# Designing a minibinder for a CsbD family protein

The target is a CsbD family protein from Okeania hirsuta, possibly a single domain of it.

Target sequence: MEQVNAFKGQWEEKGEALQGLKDGLAGGEMPEDIEGTISSLKEMIATGTTKVGEWGPQVEEAQSGAKSAFDQFTSLLASVTASE

Starting binder: DERRRREEEEERREEEEAKRLLKEYKREIKEDLRDAFSLVMEGLKRIFEIFRLLAKYLRNSNPELAEELEEMDIEAALSKIKELEPETLAKIDS

Computed backbone of the complex, before any changes:
Amino acid sequence: MEQVNAFKGQWEEKGEALQGLKDGLAGGEMPEDIEGTISSLKEMIATGTTKVGEWGPQVEEAQSGAKSAFDQFTSLLASVTASE
Amino acid sequence: DERRRREEEEERREEEEAKRLLKEYKREIKEDLRDAFSLVMEGLKRIFEIFRLLAKYLRNSNPELAEELEEMDIEAALSKIKELEPETLAKIDS
Repeated sequence: MEQVNAFKGQWEEKGEALQGLKDGLAGGEMPEDIEGTISSLKEMIATGTTKVGEWGPQVEEAQSGAKSAFDQFTSLLASVTASE
Repeated sequence: DERRRREEEEERREEEEAKRLLKEYKREIKEDLRDAFSLVMEGLKRIFEIFRLLAKYLRNSNPELAEELEEMDIEAALSKIKELEPETLAKIDS
């Protein structure tokens, strides 16, 4: 979850920059490197799409790890109880 | 025998508390992920709005690039994310 929260902060900062770019364009301000700007925006799309696709497997891995740790703990407690 | 019974009772209480904490943690994770999905979709919408604005300025100087930007399908990108959100959240509950 720490990785998701870090991404949210980074994405929010990028969202503020996007709003600034949008407002500038509406006012007639053009970026100095239009093709570079487009490439950066395409990269942001790819990054966002890739990240959302990664969250499912990451949740699945964390859930499996938590279940394994819980089962291991439960087995240890049962072993201690059985040994007296 | 009395010691064994006390240990079993304490073990049961600890297990119940751990289950309760896990449920609270799952709820917290789901809320964080819902927020993250929303932020990504909002960002993509802004990017496509920017592309439409850029296309207007490029129409005369680079009409092929302007058409490319106007033809980019925001609905396809958003649809993928909308499908992934419930699937991802469901993994937390299972």

All structures and effects on binding here are computed, so they are plausible estimates rather than measurements.

## Round 1

The starting binder is the first baseline. Its Gly43 grazes target Trp11 and Leu18, while its Tyr57 contacts target Met30 and hydrogen-bonds to the target's Leu25 backbone. Is binding impaired by the mutations G43W and Y57I?

Prediction: Yes, impaired, so the baseline stays. Binder Trp43 hydrogen-bonds to the target's Trp11 backbone, but Ile57 cannot make tyrosine's bond. That loss, or crowding by tryptophan, may be responsible.

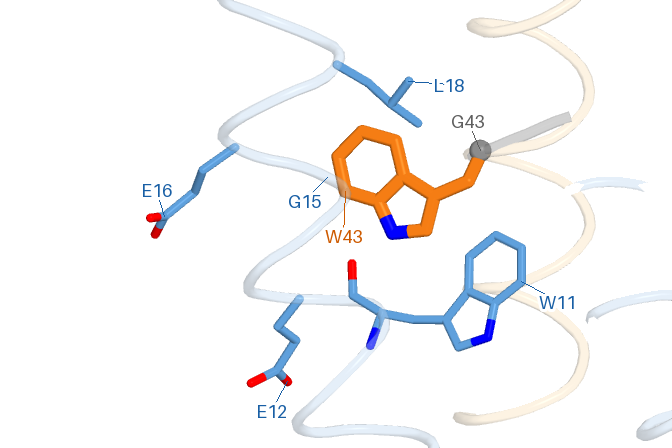
G43W beside target Trp11, Gly15 and Leu18, with the old side chain gray, the new one orange and target residues blue. Only one of the repeated predictions is pictured each time, with dashes for its possible hydrogen bonds; the description keeps to bonds found in a majority of the models.

## Round 2

Binder Glu8 rests on target Thr81, and binder Leu69 on target Ile38. Do E8R and L69S leave the target bound more firmly than the baseline does?

Prediction: No, far less firmly, and both are dropped. The variant has no reliable placement on the target. Serine may remove hydrophobic support, though the charge reversal could also matter.

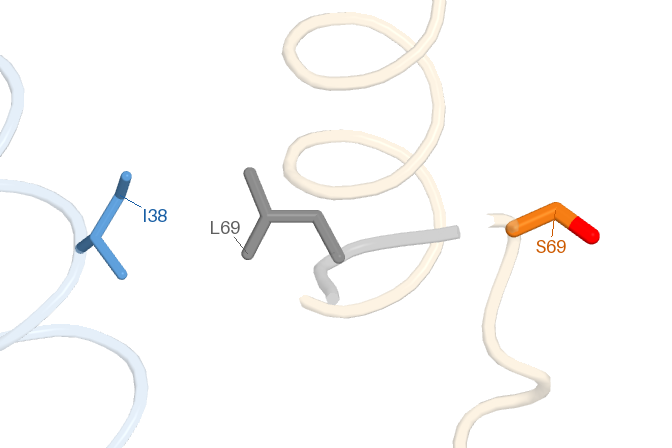
L69S near target Ile38, with the variant laid onto the earlier design's pose.

## Round 3

Binder Glu15 brushes target Phe70 and Thr74, and binder Leu44 lies against target Ile45. What do E15A and L44N do to affinity?

Prediction: They raise it, and both enter the baseline. Binder Ala15 makes no lasting contact, while Asn44 still meets target Ile45. Removing a charge beside an aromatic patch may help, but the mutations are not tested separately.

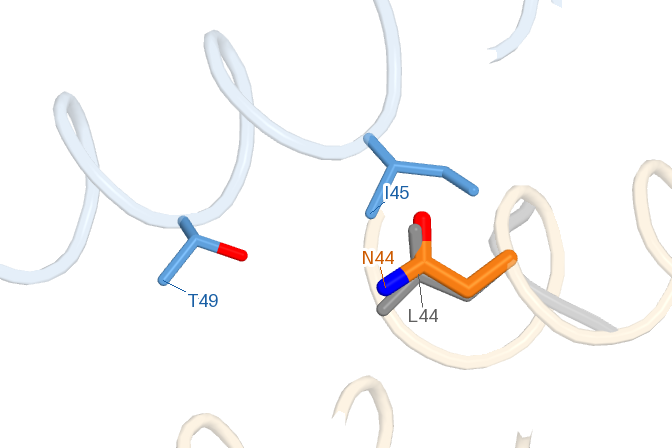
L44N beside target Ile45 and Thr49.

## Round 4

Binder Asn44 touches target Ile45, and binder Ile81 skims target Thr49 and Val52. What are N44F and I81N likely to do to binding?

Prediction: Likely diminish it, so neither is kept. Binder Phe44 reaches target Trp11, Ile45 and Gly48, and binder Asn81 meets target Val52. The ring may be too bulky, or the amide poorly matched to valine.

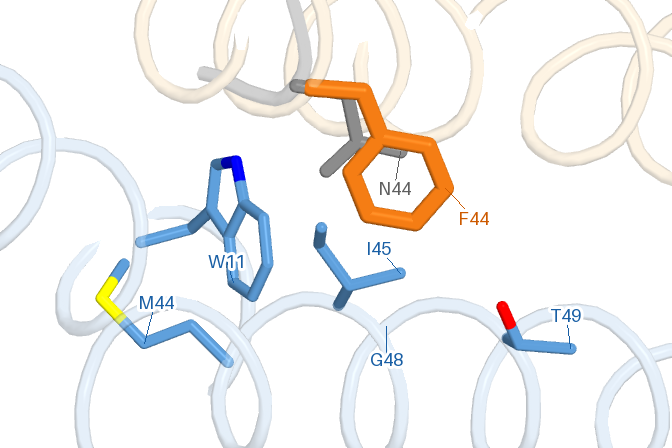
N44F among target Trp11, Ile45 and Gly48.

## Round 5

Binder Glu11 lies against target Leu77, and binder Asn44 against target Ile45. Is binding impaired by E11R and N44L?

Prediction: Yes, severely, and the baseline stands. Binder Arg11 loses hold of the target, while Leu44 keeps the Ile45 contact. Since leucine merely restores the starting residue, arginine is a plausible contributor.

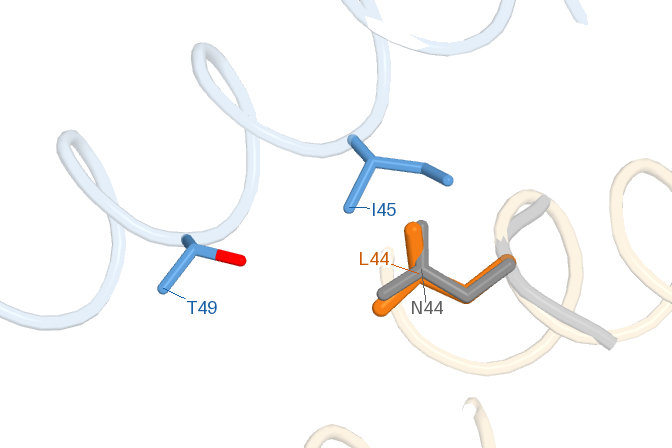
N44L beside target Ile45 and Thr49.

## Round 6

Binder Asp32 forms a salt bridge with target Lys8, and binder Lys91 another with target Glu60. Is the target held more firmly with D32H and K91D?

Prediction: No, much less firmly, so both are discarded. Binder His32 hydrogen-bonds to target Asn5 and Lys8, but both bridges disappear. Binder Asp91 sits near the like-charged target Glu60 and probably repels it.

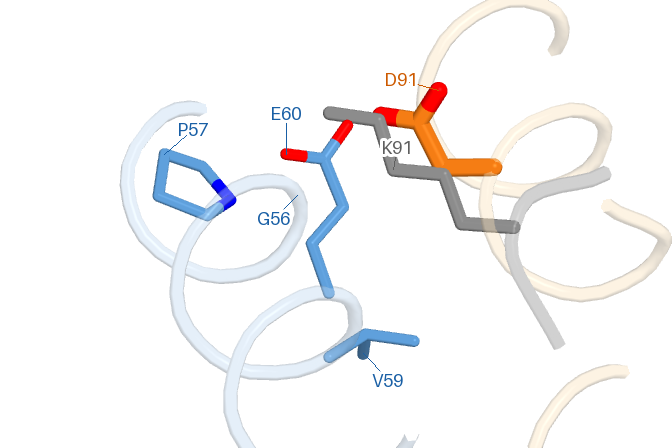
K91D near target Gly56 and Glu60.

## Round 7

Binder Asp32 pairs with target Lys8, and binder Phe37 covers target Val52. What do D32E and F37I do to affinity?

Prediction: They lower it sharply, and the baseline remains. Binder Glu32 keeps the bridge and reaches target Met1, while binder Ile37 touches target Val52 and Trp55. These contacts do not explain the drop.

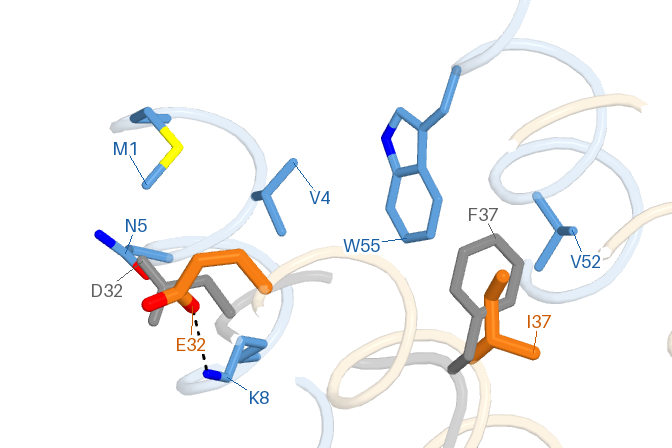
D32E and F37I with target Met1, Lys8, Val52 and Trp55.

## Round 8

Binder Leu65 contacts target Ile38. Binder Ile92 contacts target Val59 and makes a backbone hydrogen bond with target Gln63. What is the likely effect of L65T and I92Y?

Prediction: Weaker binding, so neither stays. Binder Thr65 hardly reaches target Ile38, and Tyr92 touches the same partners as isoleucine without the hydrogen bond. Either change could contribute.

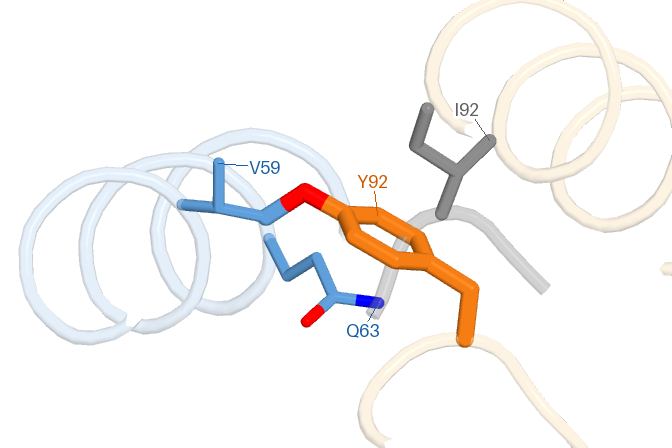
I92Y beside target Val59 and Gln63.

## Round 9

Binder Tyr25 grazes target Met1, and binder Leu84 sits against target Gly53. Is binding impaired by Y25I and L84I?

Prediction: Yes, impaired, leaving the baseline in place. Binder Ile25 has no stable target contact, while Ile84 adds target Val52. The contacts say little, though both new residues branch near the backbone and may suit their helices less well.

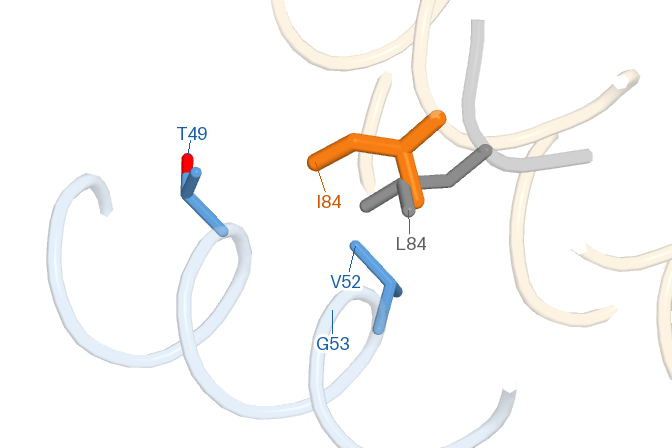
L84I beside target Val52 and Gly53.

## Round 10

Binder Ala36 nestles against target Phe7 and Trp55, and binder Glu49 forms a salt bridge with target Lys22. Do A36Q and E49W give a firmer hold than the baseline?

Prediction: No, about as firm, and neither is adopted. Binder Gln36 adds contact with target Lys8, and Trp49 leans on target Lys22. The bridges from binder positions 32 and 49 both vanish, suggesting they are dispensable or compensated for.

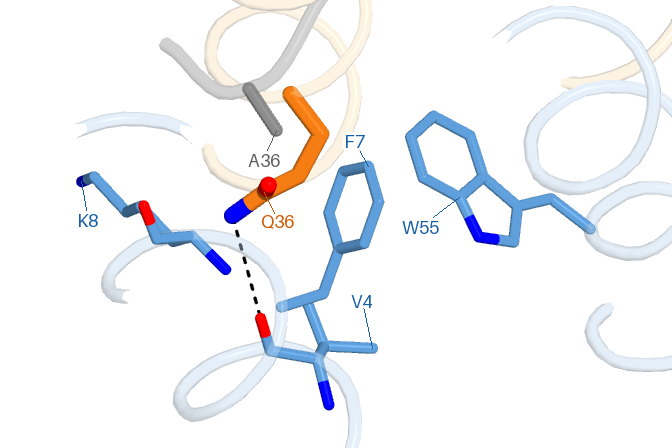
A36Q among target Phe7, Lys8 and Trp55.

## Round 11

Binder Arg4, Lys26 and Ala77 lightly touch target Thr81, Gln63 and Ile45, respectively. What do R4L, K26L and A77Q do to affinity?

Prediction: They lower it greatly, and all are dropped. Binder Leu4 makes no lasting contact, and Leu26 and Gln77 only skim the target. Such marginal contacts leave the loss unexplained.

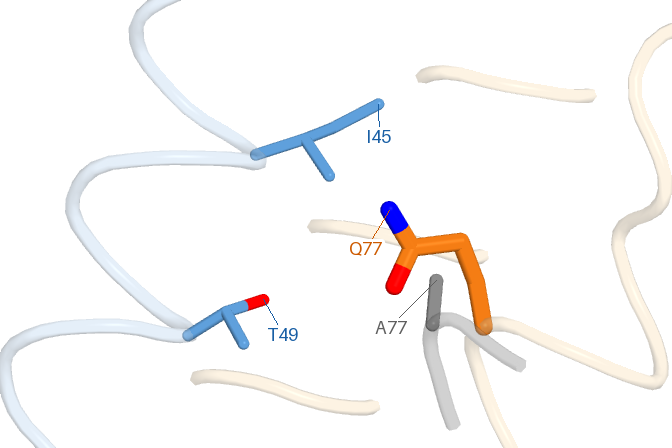
A77Q near target Ile45 and Thr49.

## Round 12

Binder Leu69 rests on target Ile38, and binder Lys91 pairs with target Glu60. What are L69F and K91L likely to do to binding?

Prediction: Likely diminish it greatly, so the baseline holds. Binder Leu91 stays against target Gly56 and Glu60 without the bridge. Binder Phe69 keeps its contact, but its neighbors Leu65, Glu68 and Met72 lose theirs with target Ile38 or Lys42. The ring may displace the binder's second helix.

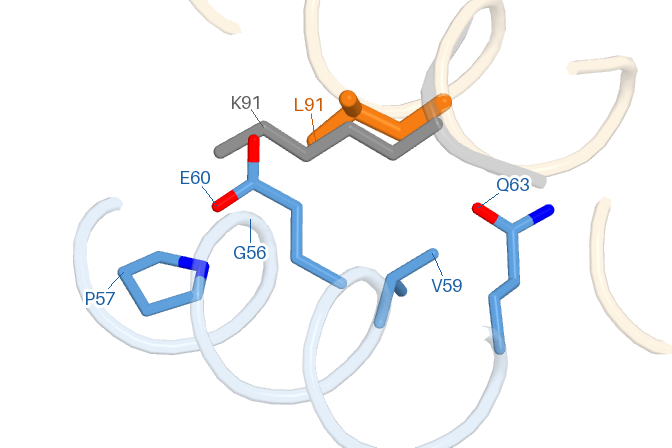
K91L near target Gly56, Glu60 and Gln63.

## Round 13

Binder Glu10 makes no lasting target contact, Gly43 grazes target Leu18, and Tyr57 touches target Met30. Is binding impaired by E10R, G43N and Y57H?

Prediction: Not at all; it is enhanced, and all three join the baseline. Binder Arg10 stays clear of the target. Binder Asn43 hydrogen-bonds to the target's Trp11 backbone, and His57 to its Leu25 backbone, while binder Leu54 and Leu58 gain contacts with target Pro31 and Met30. Unlike the round 1 pair, these residues supply both bonds with modest bulk, which may explain the gain.

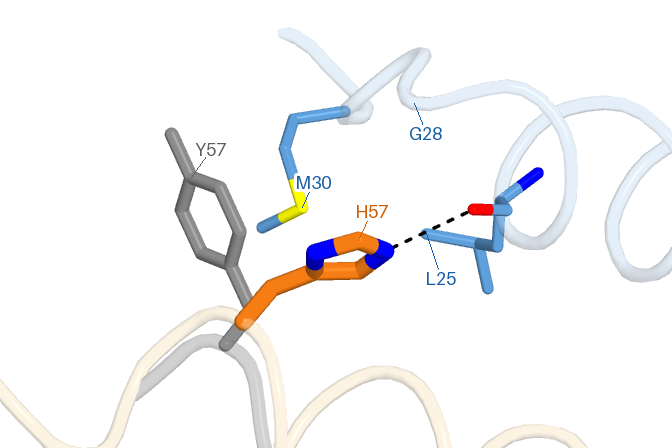
Y57H beside target Leu25, Gly28 and Met30.

## Round 14

Binder Leu65 touches target Ile38, and binder Glu68 forms a salt bridge with target Lys42. Is the target bound more firmly with L65I and E68D?

Prediction: No, about as firmly, so the baseline is unchanged. Binder Ile65 shifts to target Glu35, and the shorter Asp68 loses the bridge. Neither original contact appears essential.

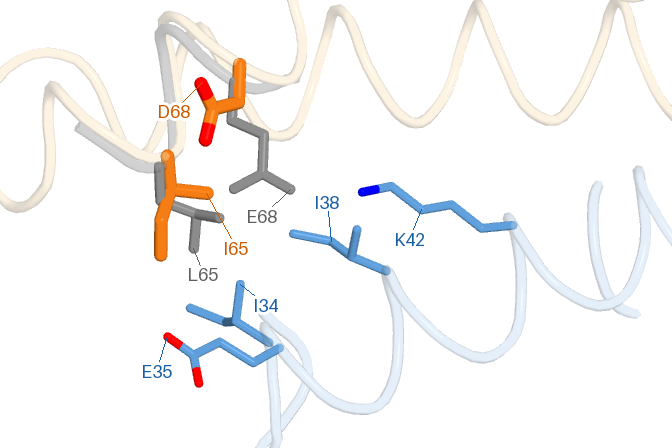
L65I and E68D near target Glu35, Ile38 and Lys42.

## Round 15

Binder Ala15 has no stable target contact, and binder Leu39 lies against target Lys8, Trp11 and Glu12. What do A15I and L39V do to affinity?

Prediction: They raise it, and both are carried forward. Binder Val39 keeps leucine's partners, while Ile15 reaches target Leu77. Binder Ala18 and Lys19 gain target Phe73 and Phe70, and binder Asp32 trades its bridge for a hydrogen bond to target Asn5. Fuller coverage of the hydrophobic patch is a plausible cause, though valine may contribute.

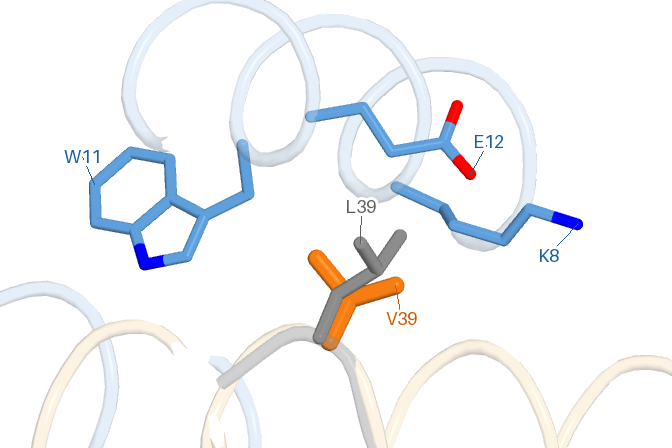
L39V against target Lys8, Trp11 and Glu12.

## Round 16

Binder Ala77 brushes target Ile45 and Thr49, and binder Lys91 pairs with target Glu60. What is the likely effect of A77I and K91L?

Prediction: Likely nothing, and neither is kept. Binder Ile77 settles against target Ile45, while Leu91 gives up the bridge. Unless isoleucine compensates, the bridge is optional, which points toward L69F as the problem in round 12.

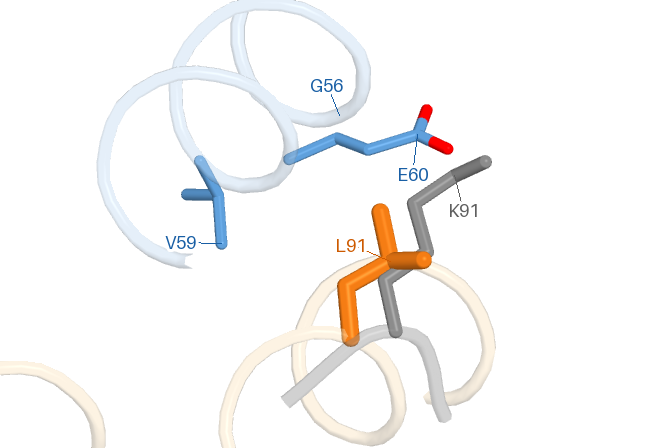
K91L beside target Gly56, Val59 and Glu60.

## Round 17

Binder Ile81 skims target Thr49, and binder Lys91 still pairs with target Glu60. Is binding impaired by I81T and K91R?

Prediction: No, it is preserved, and the baseline stays. Binder Thr81 meets target Val52, and Arg91 maintains the bridge, as expected when one positive side chain replaces another.

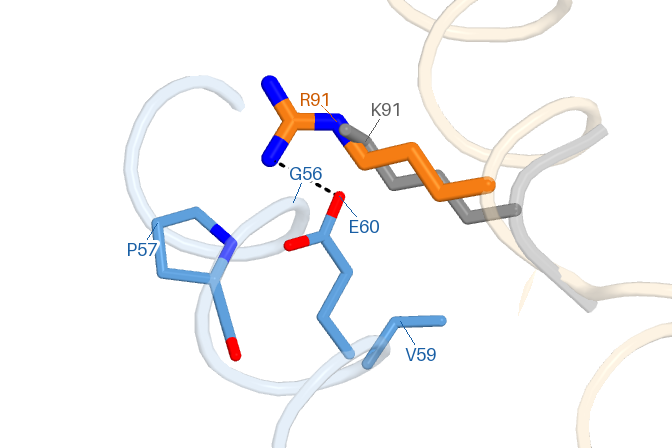
K91R beside target Gly56 and Glu60.

## Round 18

Binder Phe48 contacts target Ile45, and binder Leu65 contacts target Ile38. Do F48L and L65V hold the target more firmly than the baseline does?

Prediction: No, about as firmly, so neither is adopted. Both smaller residues pull back from the target, while binder Ile74 gains target Ile45, perhaps compensating. This tolerance at position 65 casts some suspicion on I92Y in round 8.

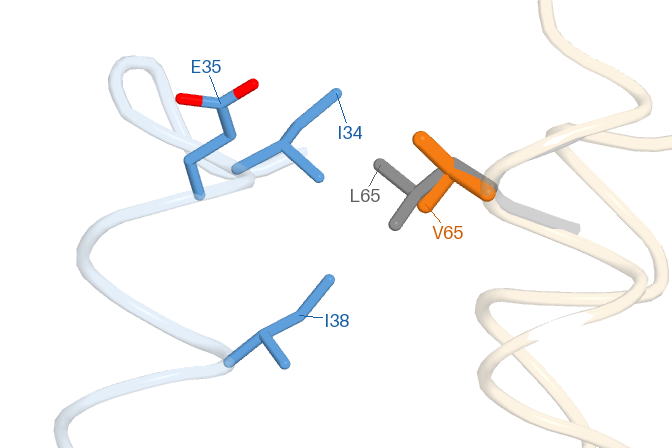
L65V near target Ile34, Glu35 and Ile38.

## What the predictions favor

The best design comes from round 15 and carries E10R, E15I, L39V, G43N, L44N and Y57H. It is predicted to bind far better than the starting binder, with a confidently modelled interface.

Final binder: DERRRREEERERREIEEAKRLLKEYKREIKEDLRDAFSVVMENNKRIFEIFRLLAKHLRNSNPELAEELEEMDIEAALSKIKELEPETLAKIDS

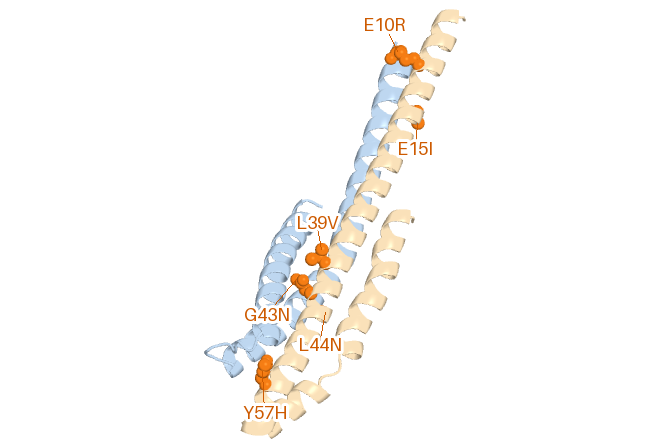
The final complex, with the target pale blue, the binder pale orange and side chains that differ from the start as orange spheres.

The binder's long first helix carries most of the interface. Its Leu33, Phe37 and Val40 cover the target surface around Trp11, Val52 and Trp55, while its Ile47, Ile50, Phe51 and Leu54 cover target Leu18, Leu25, Ile38, Leu41 and Ile45. These positions presumably need hydrophobic side chains, though most go untested.

Mutations always come in groups, so individual preferences are inferences. The predictions favor an uncharged, hydrophobic residue at binder position 15, facing target Leu77, and compact valine at 39. They favor moderately sized hydrogen-bond donors, Asn43 and His57, toward the target's backbone, along with asparagine at 44.

They also favor keeping binder Glu11, Asp32, Phe37, Leu69 and Ile92. Binder position 91 accepts lysine, arginine or, in one setting, leucine, and individual salt bridges often seem expendable. The changes to avoid are a negative charge facing target Glu60, large rings at binder positions 43 and 44, and either serine or phenylalanine in place of binder Leu69.